# A nanobody interface with a Por secretion system sorting domain

The target is the Por secretion system C-terminal sorting domain from *Raineya orbicola*.

Target sequence: MYNPVLENWAVERVYPNPAQNKANIDLVALFDENYTIKLFNLQGIEMYEQKGSINKGFNQIEVQFGNNLPKGTYLLLLTTPSQMYQHKLIVQ

Starting nanobody, numbered sequentially along the chain: EVQLVESGGGLVQAGGSLRLFCAASGFTVSDYNFAWLRQAPGKRREWVALILFGVAPQYADSVKDRFTISRDNAKNTVSLQMNSLKPEDTAIYFCARITDNRLSLWGQGTQVTVSS

Modelled complex:
Amino acid sequence: MYNPVLENWAVERVYPNPAQNKANIDLVALFDENYTIKLFNLQGIEMYEQKGSINKGFNQIEVQFGNNLPKGTYLLLLTTPSQMYQHKLIVQ
Amino acid sequence: EVQLVESGGGLVQAGGSLRLFCAASGFTVSDYNFAWLRQAPGKRREWVALILFGVAPQYADSVKDRFTISRDNAKNTVSLQMNSLKPEDTAIYFCARITDNRLSLWGQGTQVTVSS
């Protein structure tokens, strides 16, 4: 089996988890891309969306979902045209 | 023995529709997440549709509202319905299985050519 997609970036960590009103994503990228971050609740409903840029090198993306997001478990989905990454995020 | 095989590609006129199929062997499609990706000549491969547990299917902005990804558990396939096709959709389309945030298995791809 072979992965034919050139991997651009890799997530190193997502913190804090649990989070209150924001979380950080640390990642390293080989080239610039534009990202989309979405949070989905357990019913699969999109509750938050944020867009921005990934730059070559080290990135810390602050996901600023705020105080109005209901407490609970969310699926965090980070995408760029080249790649996707999902992570369980607990908001408390 | 574990494989994905894409089919359903071909030549279609702009504004037309096409349905791609991805047949899985050696594992059950209901157990995994999937992506459809495409690669046009001279361009980087990009995902166009994601079917992930626990969320509504996701689509790249360029195909949103025109493409639909689905599973057919009875036939053990994943499909991509493509409507309102544009010449810019011309590409080789690949079905891929997702495991642990990585593409873990790929098909050989199927060519879609959209003529103006």

All structures and outcomes described here are computed predictions, and none has been measured in a laboratory.

## CDR3 and the ends of the target chain

The first variant combines A35L and S104R. Binder Ala35, in CDR1, grazes target Met84, while Ser104, in CDR3, has no lasting partner. These changes are expected to lower affinity, so the starting design remains the incumbent. Leu35 finds no stable contact, and Arg104 only brushes target Met1 and Asn3. Although binder Leu50 now reaches target Leu77, the larger side chains seem to add bulk with little return.

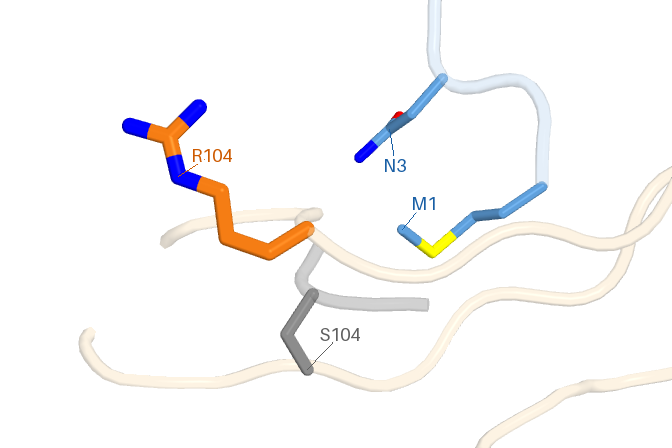
S104R beside target Met1 and Asn3, with the old side chain in gray, the new one in orange and target residues in blue. Only one of the repeated predictions is pictured each time, with dashes for its possible hydrogen bonds; only those that persist from model to model count as bonds in the text.

N101I and L103N alter CDR3. Binder Asn101 lies against target Tyr85 and Gln86 and hydrogen-bonds to the Gln86 backbone, while Leu103 rests on target Met84. Modelled in the complex, this variant is seemingly a much weaker binder. Ile101 merely skims Met84 and Asn103 loses contact, although binder Gly54 gains a backbone hydrogen bond with target Gly44. Removing both a polar anchor and a hydrophobic contact probably loosens the loop.

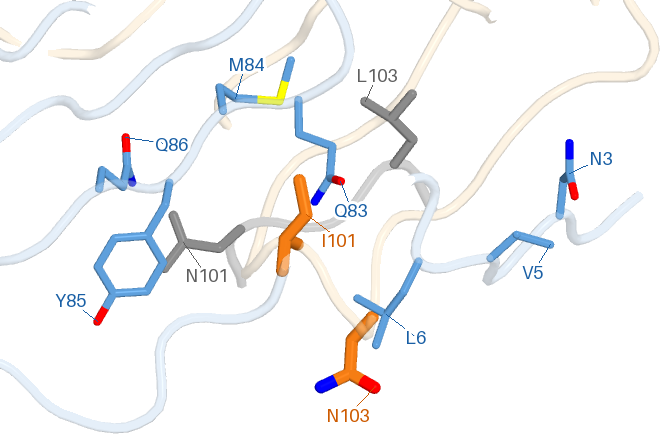
N101I and L103N with target residues including Met84, Tyr85 and Gln86.

R102D and S104E make CDR3 more acidic, replacing an arginine that grazes target Glu7 and the unengaged serine. Predicted binding is essentially unchanged, and the incumbent stays. Asp102 has no regular partner, and Glu104 lightly touches target Met1 and Asn3. Neither position appears to contribute much in this design.

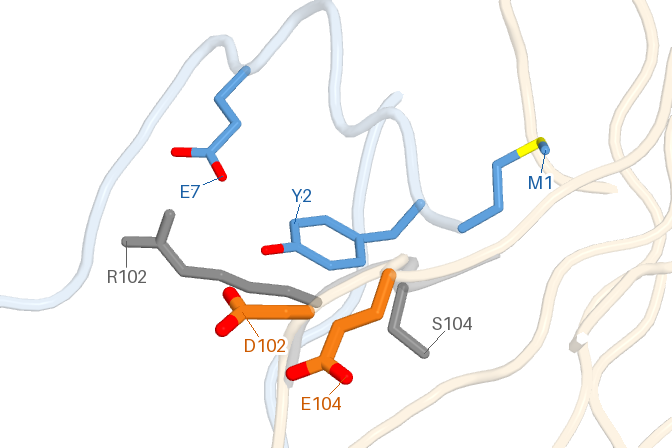
S104E and R102D near target Met1, Tyr2 and Glu7.

The binder is next changed by N33H, where the CDR1 asparagine brushes target Gln86, and by S104I, again at the free serine. What follows for predicted binding is impairment. His33 keeps the faint contact, Ile104 skims target Tyr2 and Asn3, and binder Gln108 meets target Met1. These contacts do not explain the decline.

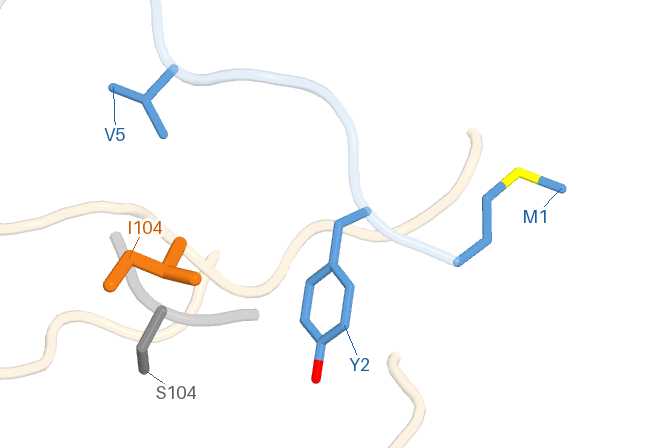
S104I near target Met1, Tyr2 and Val5.

## CDR2 and the surface around target Phe40

F53W and G54F enlarge the tip of CDR2. Binder Phe53 grazes target Leu75, and Gly54 lies lightly against target Asn41, Gln43 and Gly44. On the computed evidence the pair makes little difference to binding, and it is not retained. Phe54 settles against target Leu42, Gly44 and Leu75, and binder Val55 reaches Gly44, but Trp53 loses touch. The added packing may be offset by giving up a flexible glycine.

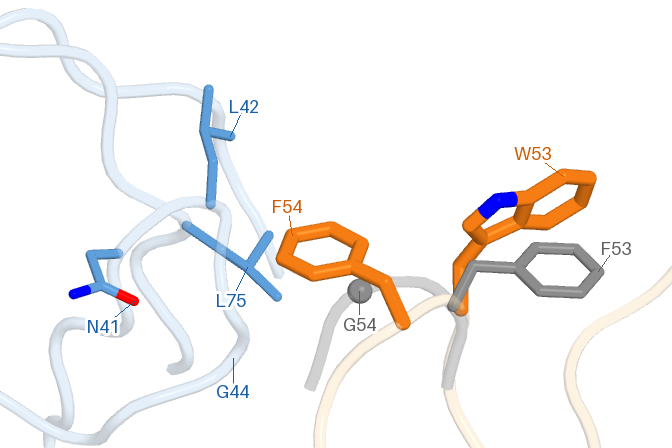
G54F and F53W with target Asn41, Leu42, Gly44 and Leu75.

V55Q and I98V alter two hydrophobic contacts, those of binder Val55 with target Phe40 and binder Ile98 with target Met84. Together they are expected to lower affinity sharply. The variant has no reliable placement on the target, so new contacts cannot be assigned. A polar amide beside Phe40 and a shorter side chain over Met84 are both plausible causes.

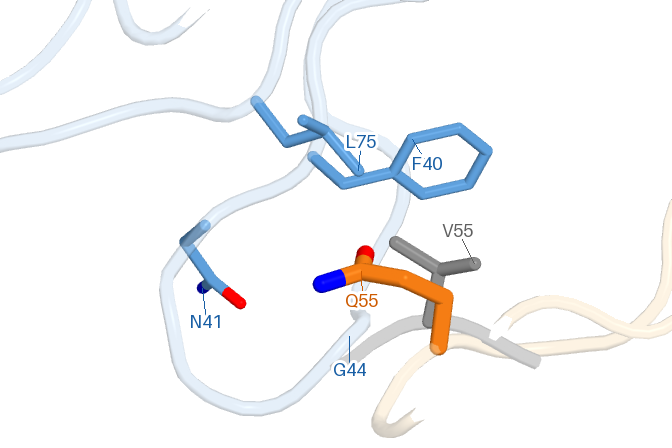
V55Q with target Phe40, Asn41, Gly44 and Leu75.

Another variant pairs V55Q, at the Phe40 contact, with S104T, at the serine without a partner. In the model it is seemingly a far weaker binder. Again no dependable complex emerges. Because V55Q recurs here with only a mild companion change, it is the likelier cause, suggesting that target Phe40 needs a nonpolar neighbour.

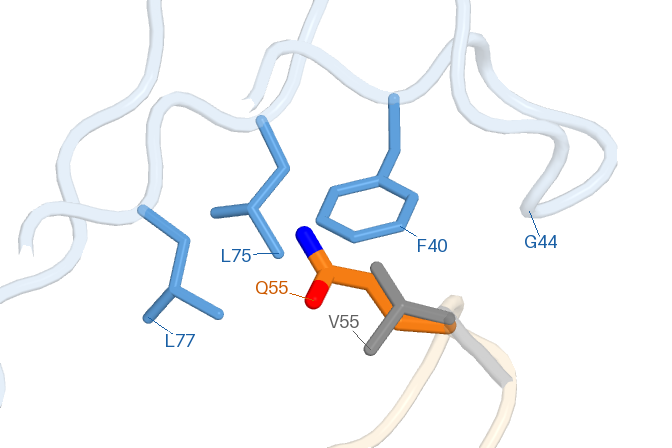
V55Q laid onto the incumbent's pose, with target Phe40, Gly44, Leu75 and Leu77.

L52S shortens a binder leucine that rests on target Leu77, while L105Y replaces a CDR3 leucine with no regular target contact. Predicted binding is greatly reduced, and the binder's position becomes uncertain. Serine would leave the hydrophobic Leu77 poorly covered, although the tyrosine could also disturb CDR3.

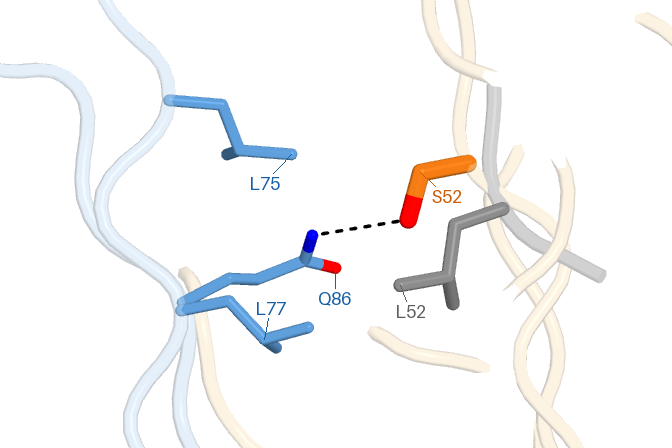
L52S with target Leu75, Leu77 and Gln86.

## The strands bearing target Lys38, Leu77 and Met84

The binder is next changed by Q58E and L103Y. Gln58, in CDR2, hydrogen-bonds to target Lys38 and lies against Phe40 and Leu77, while Leu103 covers target Met84. What follows for predicted binding is enhancement, and this variant becomes the incumbent.

Glu58 forms a salt bridge with Lys38 and keeps the Leu77 contact. Tyr103 still covers Met84 and adds a hydrogen bond to the backbone of target Ser82. Binder Leu52 also reaches target Gln86, against which binder Asn101 no longer packs. Each change plausibly helps by improving polar pairing while preserving nonpolar contact, but their shares cannot be separated.

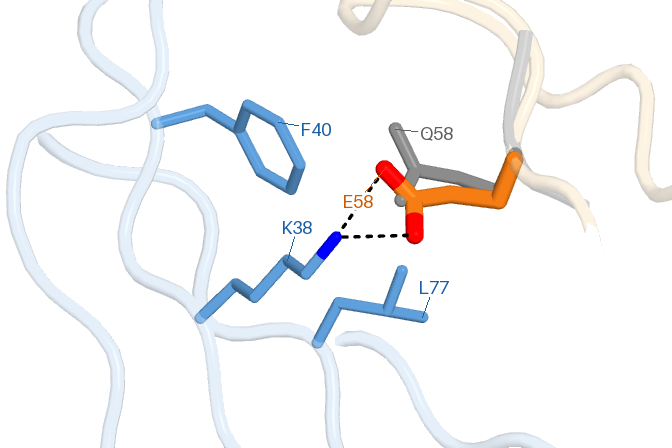
Q58E with target Lys38, Phe40 and Leu77.

L52T and V55T introduce hydroxyl groups into CDR2. In the new incumbent, Leu52 contacts target Leu77 and Gln86, and Val55 contacts target Phe40 and Leu75. The pair reads as a large loss for predicted binding, with no trustworthy arrangement of the complex. Threonine is nearly the shape of valine, so polarity is the suspect at position 55, while position 52 also loses reach. This agrees with the earlier polar changes at both sites.

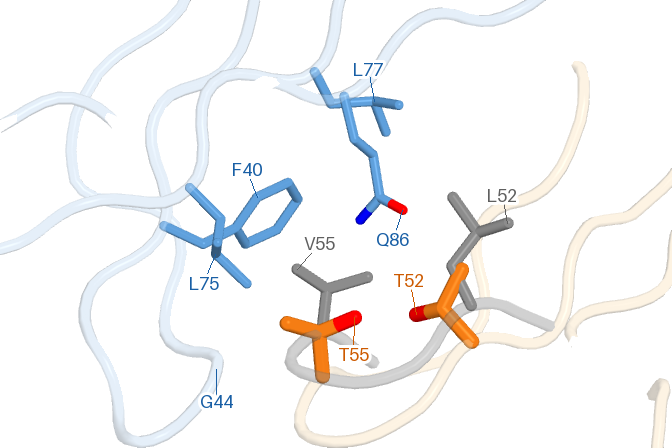
V55T and L52T laid onto the incumbent's pose, with target Phe40, Leu75, Leu77 and Gln86.

L50F and Y103E replace binder residues that both rest on target Met84, with Tyr103 also bonded to the Ser82 backbone. These changes are expected to lower affinity considerably. Phe50 contacts target Leu77 and Met84, Glu103 disengages, and the binder shifts. Binder Ala35 and Trp47 now meet Met84, and Arg45 bonds to the Ser82 backbone. However, binder Glu46, Trp47 and Leu52 lose their respective contacts with target Pro81, Thr79 and Leu77. The bulky ring may displace the binder, and a carboxylate is a poor cover for methionine.

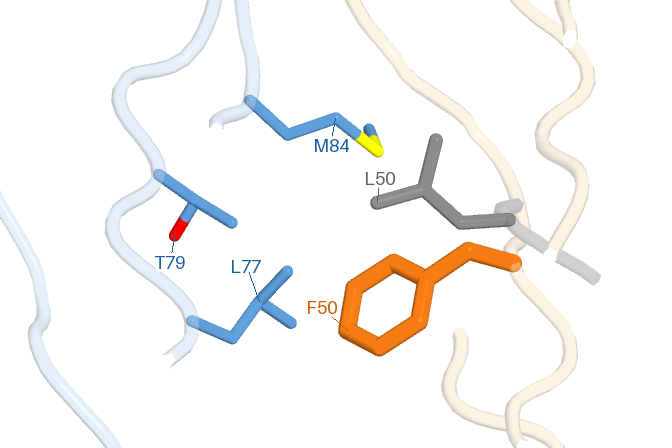
L50F with target Leu77, Thr79 and Met84.

L52I alters the leucine on target Leu77 and Gln86. Its companion, R102Y, replaces an arginine that in this incumbent forms a salt bridge with target Glu7. The modelled variant is seemingly a weaker binder. Ile52 keeps only Leu77, Tyr102 lies against target Met1, and binder Leu50 loses Met84. Altered branching at position 52 and the missing charge pair could both matter, although Arg102 appeared dispensable earlier, when it only grazed Glu7.

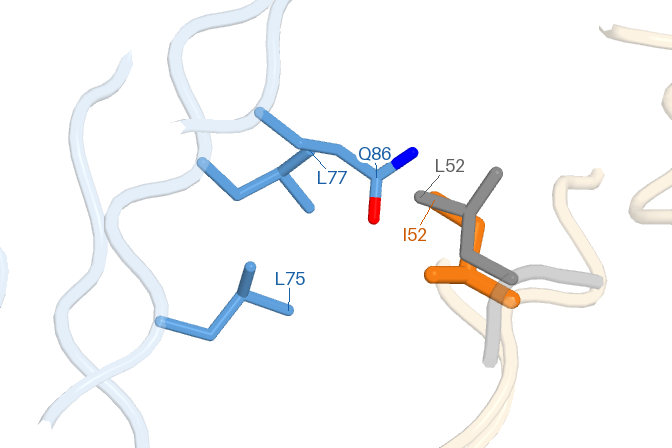
L52I with target Leu75, Leu77 and Gln86.

A56Y enlarges a CDR2 alanine that brushes target Gly44, while Y103L restores leucine in place of the tyrosine on target Ser82 and Met84. Predicted binding is much reduced. Tyr56 lies against Gly44, but Leu103 only skims target Val5. Binder Glu58 regains Phe40 yet approaches the like-charged target Glu46, and binder Asn101 replaces Leu52 against Gln86. Since Leu103 covers Met84 in the starting design, the reversion may not be the whole explanation, and Tyr56 may also nudge the binder out of position.

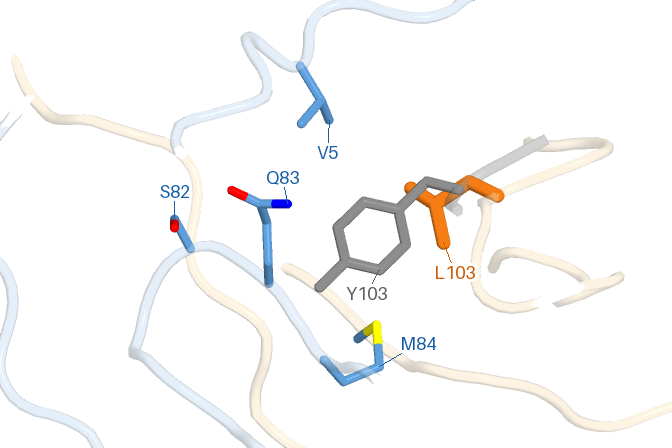
Y103L with target Val5, Ser82, Gln83 and Met84.

## The target loops at Gly44 and Ser82

The binder is changed by F53D and V55F. Phe53 grazes target Leu75 and Gln86, and Val55 sits on target Phe40 and Leu75. What follows for predicted binding is impairment. Asp53 has no lasting partner, whereas Phe55 keeps the valine's contacts and adds target Gly44. The ring may be too large, or the aspartate may be unfavourable beside a nonpolar surface.

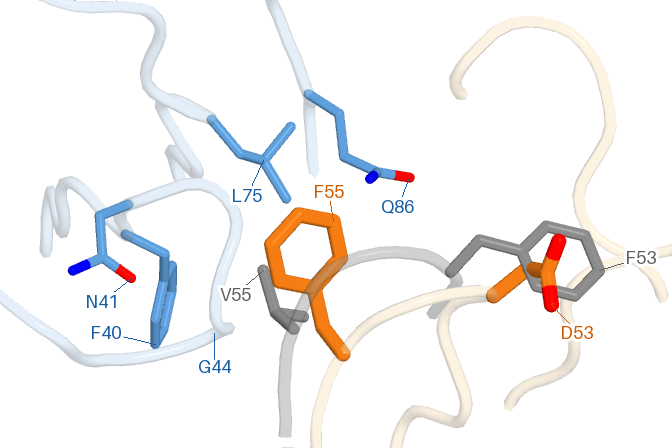
V55F and F53D with target residues including Phe40, Gly44 and Leu75.

V55I and A56P modify the valine on target Phe40 and Leu75 and the alanine that brushes target Gly44. The pair reads as a gain for predicted binding and joins Q58E and L103Y in the incumbent. Ile55 retains both of the valine's partners, while Pro56 fits against Phe40 and Gly44. Modest nonpolar additions probably fill this surface better, and proline may also stiffen the loop, though neither change is tested alone.

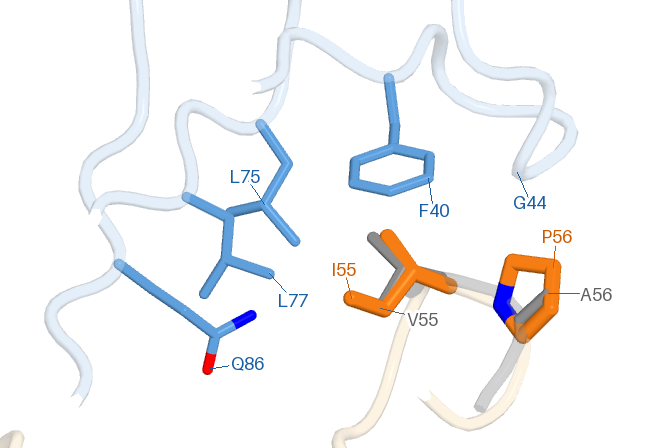
V55I and A56P with target residues including Phe40, Gly44 and Leu75.

N33H revisits the asparagine that grazes target Gln86. It accompanies Y103R, which replaces a tyrosine now lying against target Gln83 and Met84 and bonded to the Ser82 backbone. These changes are expected to lower affinity steeply, and no credible binding geometry is found. A flexible, charged arginine probably cannot reproduce the ring's fit, but His33 also appeared in an earlier variant predicted to be weaker and may share responsibility.

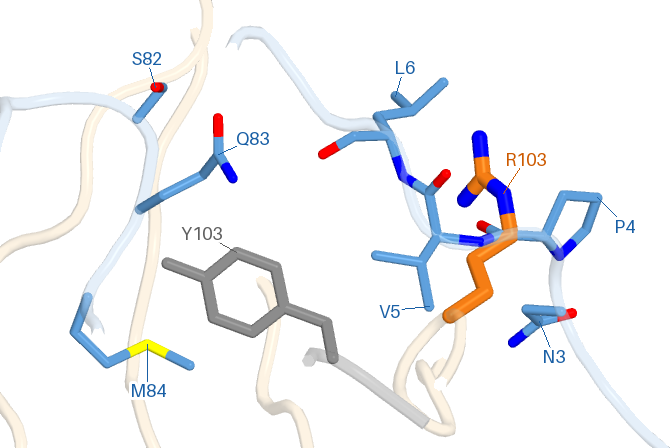
Y103R laid onto the incumbent's pose, with target residues including Ser82, Gln83 and Met84.

## The interface as a whole

The best design carries V55I, A56P, Q58E and L103Y. It is predicted to bind far better than the starting nanobody, and its interface is modelled with confidence.

Final sequence: EVQLVESGGGLVQAGGSLRLFCAASGFTVSDYNFAWLRQAPGKRREWVALILFGIPPEYADSVKDRFTISRDNAKNTVSLQMNSLKPEDTAIYFCARITDNRYSLWGQGTQVTVSS

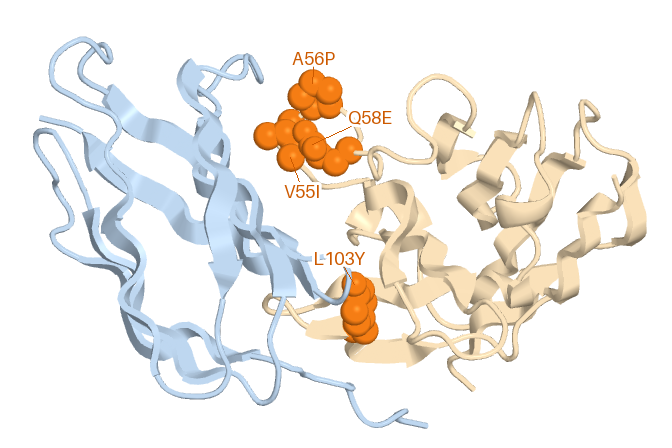
The whole final complex, with the target in pale blue, the binder in pale orange and the side chains changed by V55I, A56P, Q58E and L103Y as orange spheres.

The predictions favour close nonpolar coverage of target Phe40, Leu75, Leu77 and Met84. In CDR2 this means leucines at binder positions 50 and 52, a medium-sized aliphatic residue at 55 and a compact one such as proline at 56. In CDR3, Ile98 and Tyr103 cover Met84, with the tyrosine also bonding to the Ser82 backbone.

Around this core, the favoured design pairs binder Glu58 with target Lys38, Asp61 with Lys51 and Arg102 with Glu7, while binder Asn101 bonds to the Gln86 backbone. The framework contributes contacts that were never directly varied. Binder Trp47 lies against target Thr79, Pro81 and Gln83 and hydrogen-bonds to the backbone at Thr80 and Pro81, while binder Arg44 and Glu46 meet target Phe31 and Pro81, respectively. Binder Lys64 remains near target Lys38, a possible repulsion left untested.

Because every change was made in a pair, the cautions are inferences. The predictions argue most consistently against polar residues at binder positions 52 and 55, and against charged or small polar residues at 103. More tentatively, they disfavour aromatic bulk at 50, 55 and 56, and they show no benefit from enlarging position 104 toward the target's amino terminus.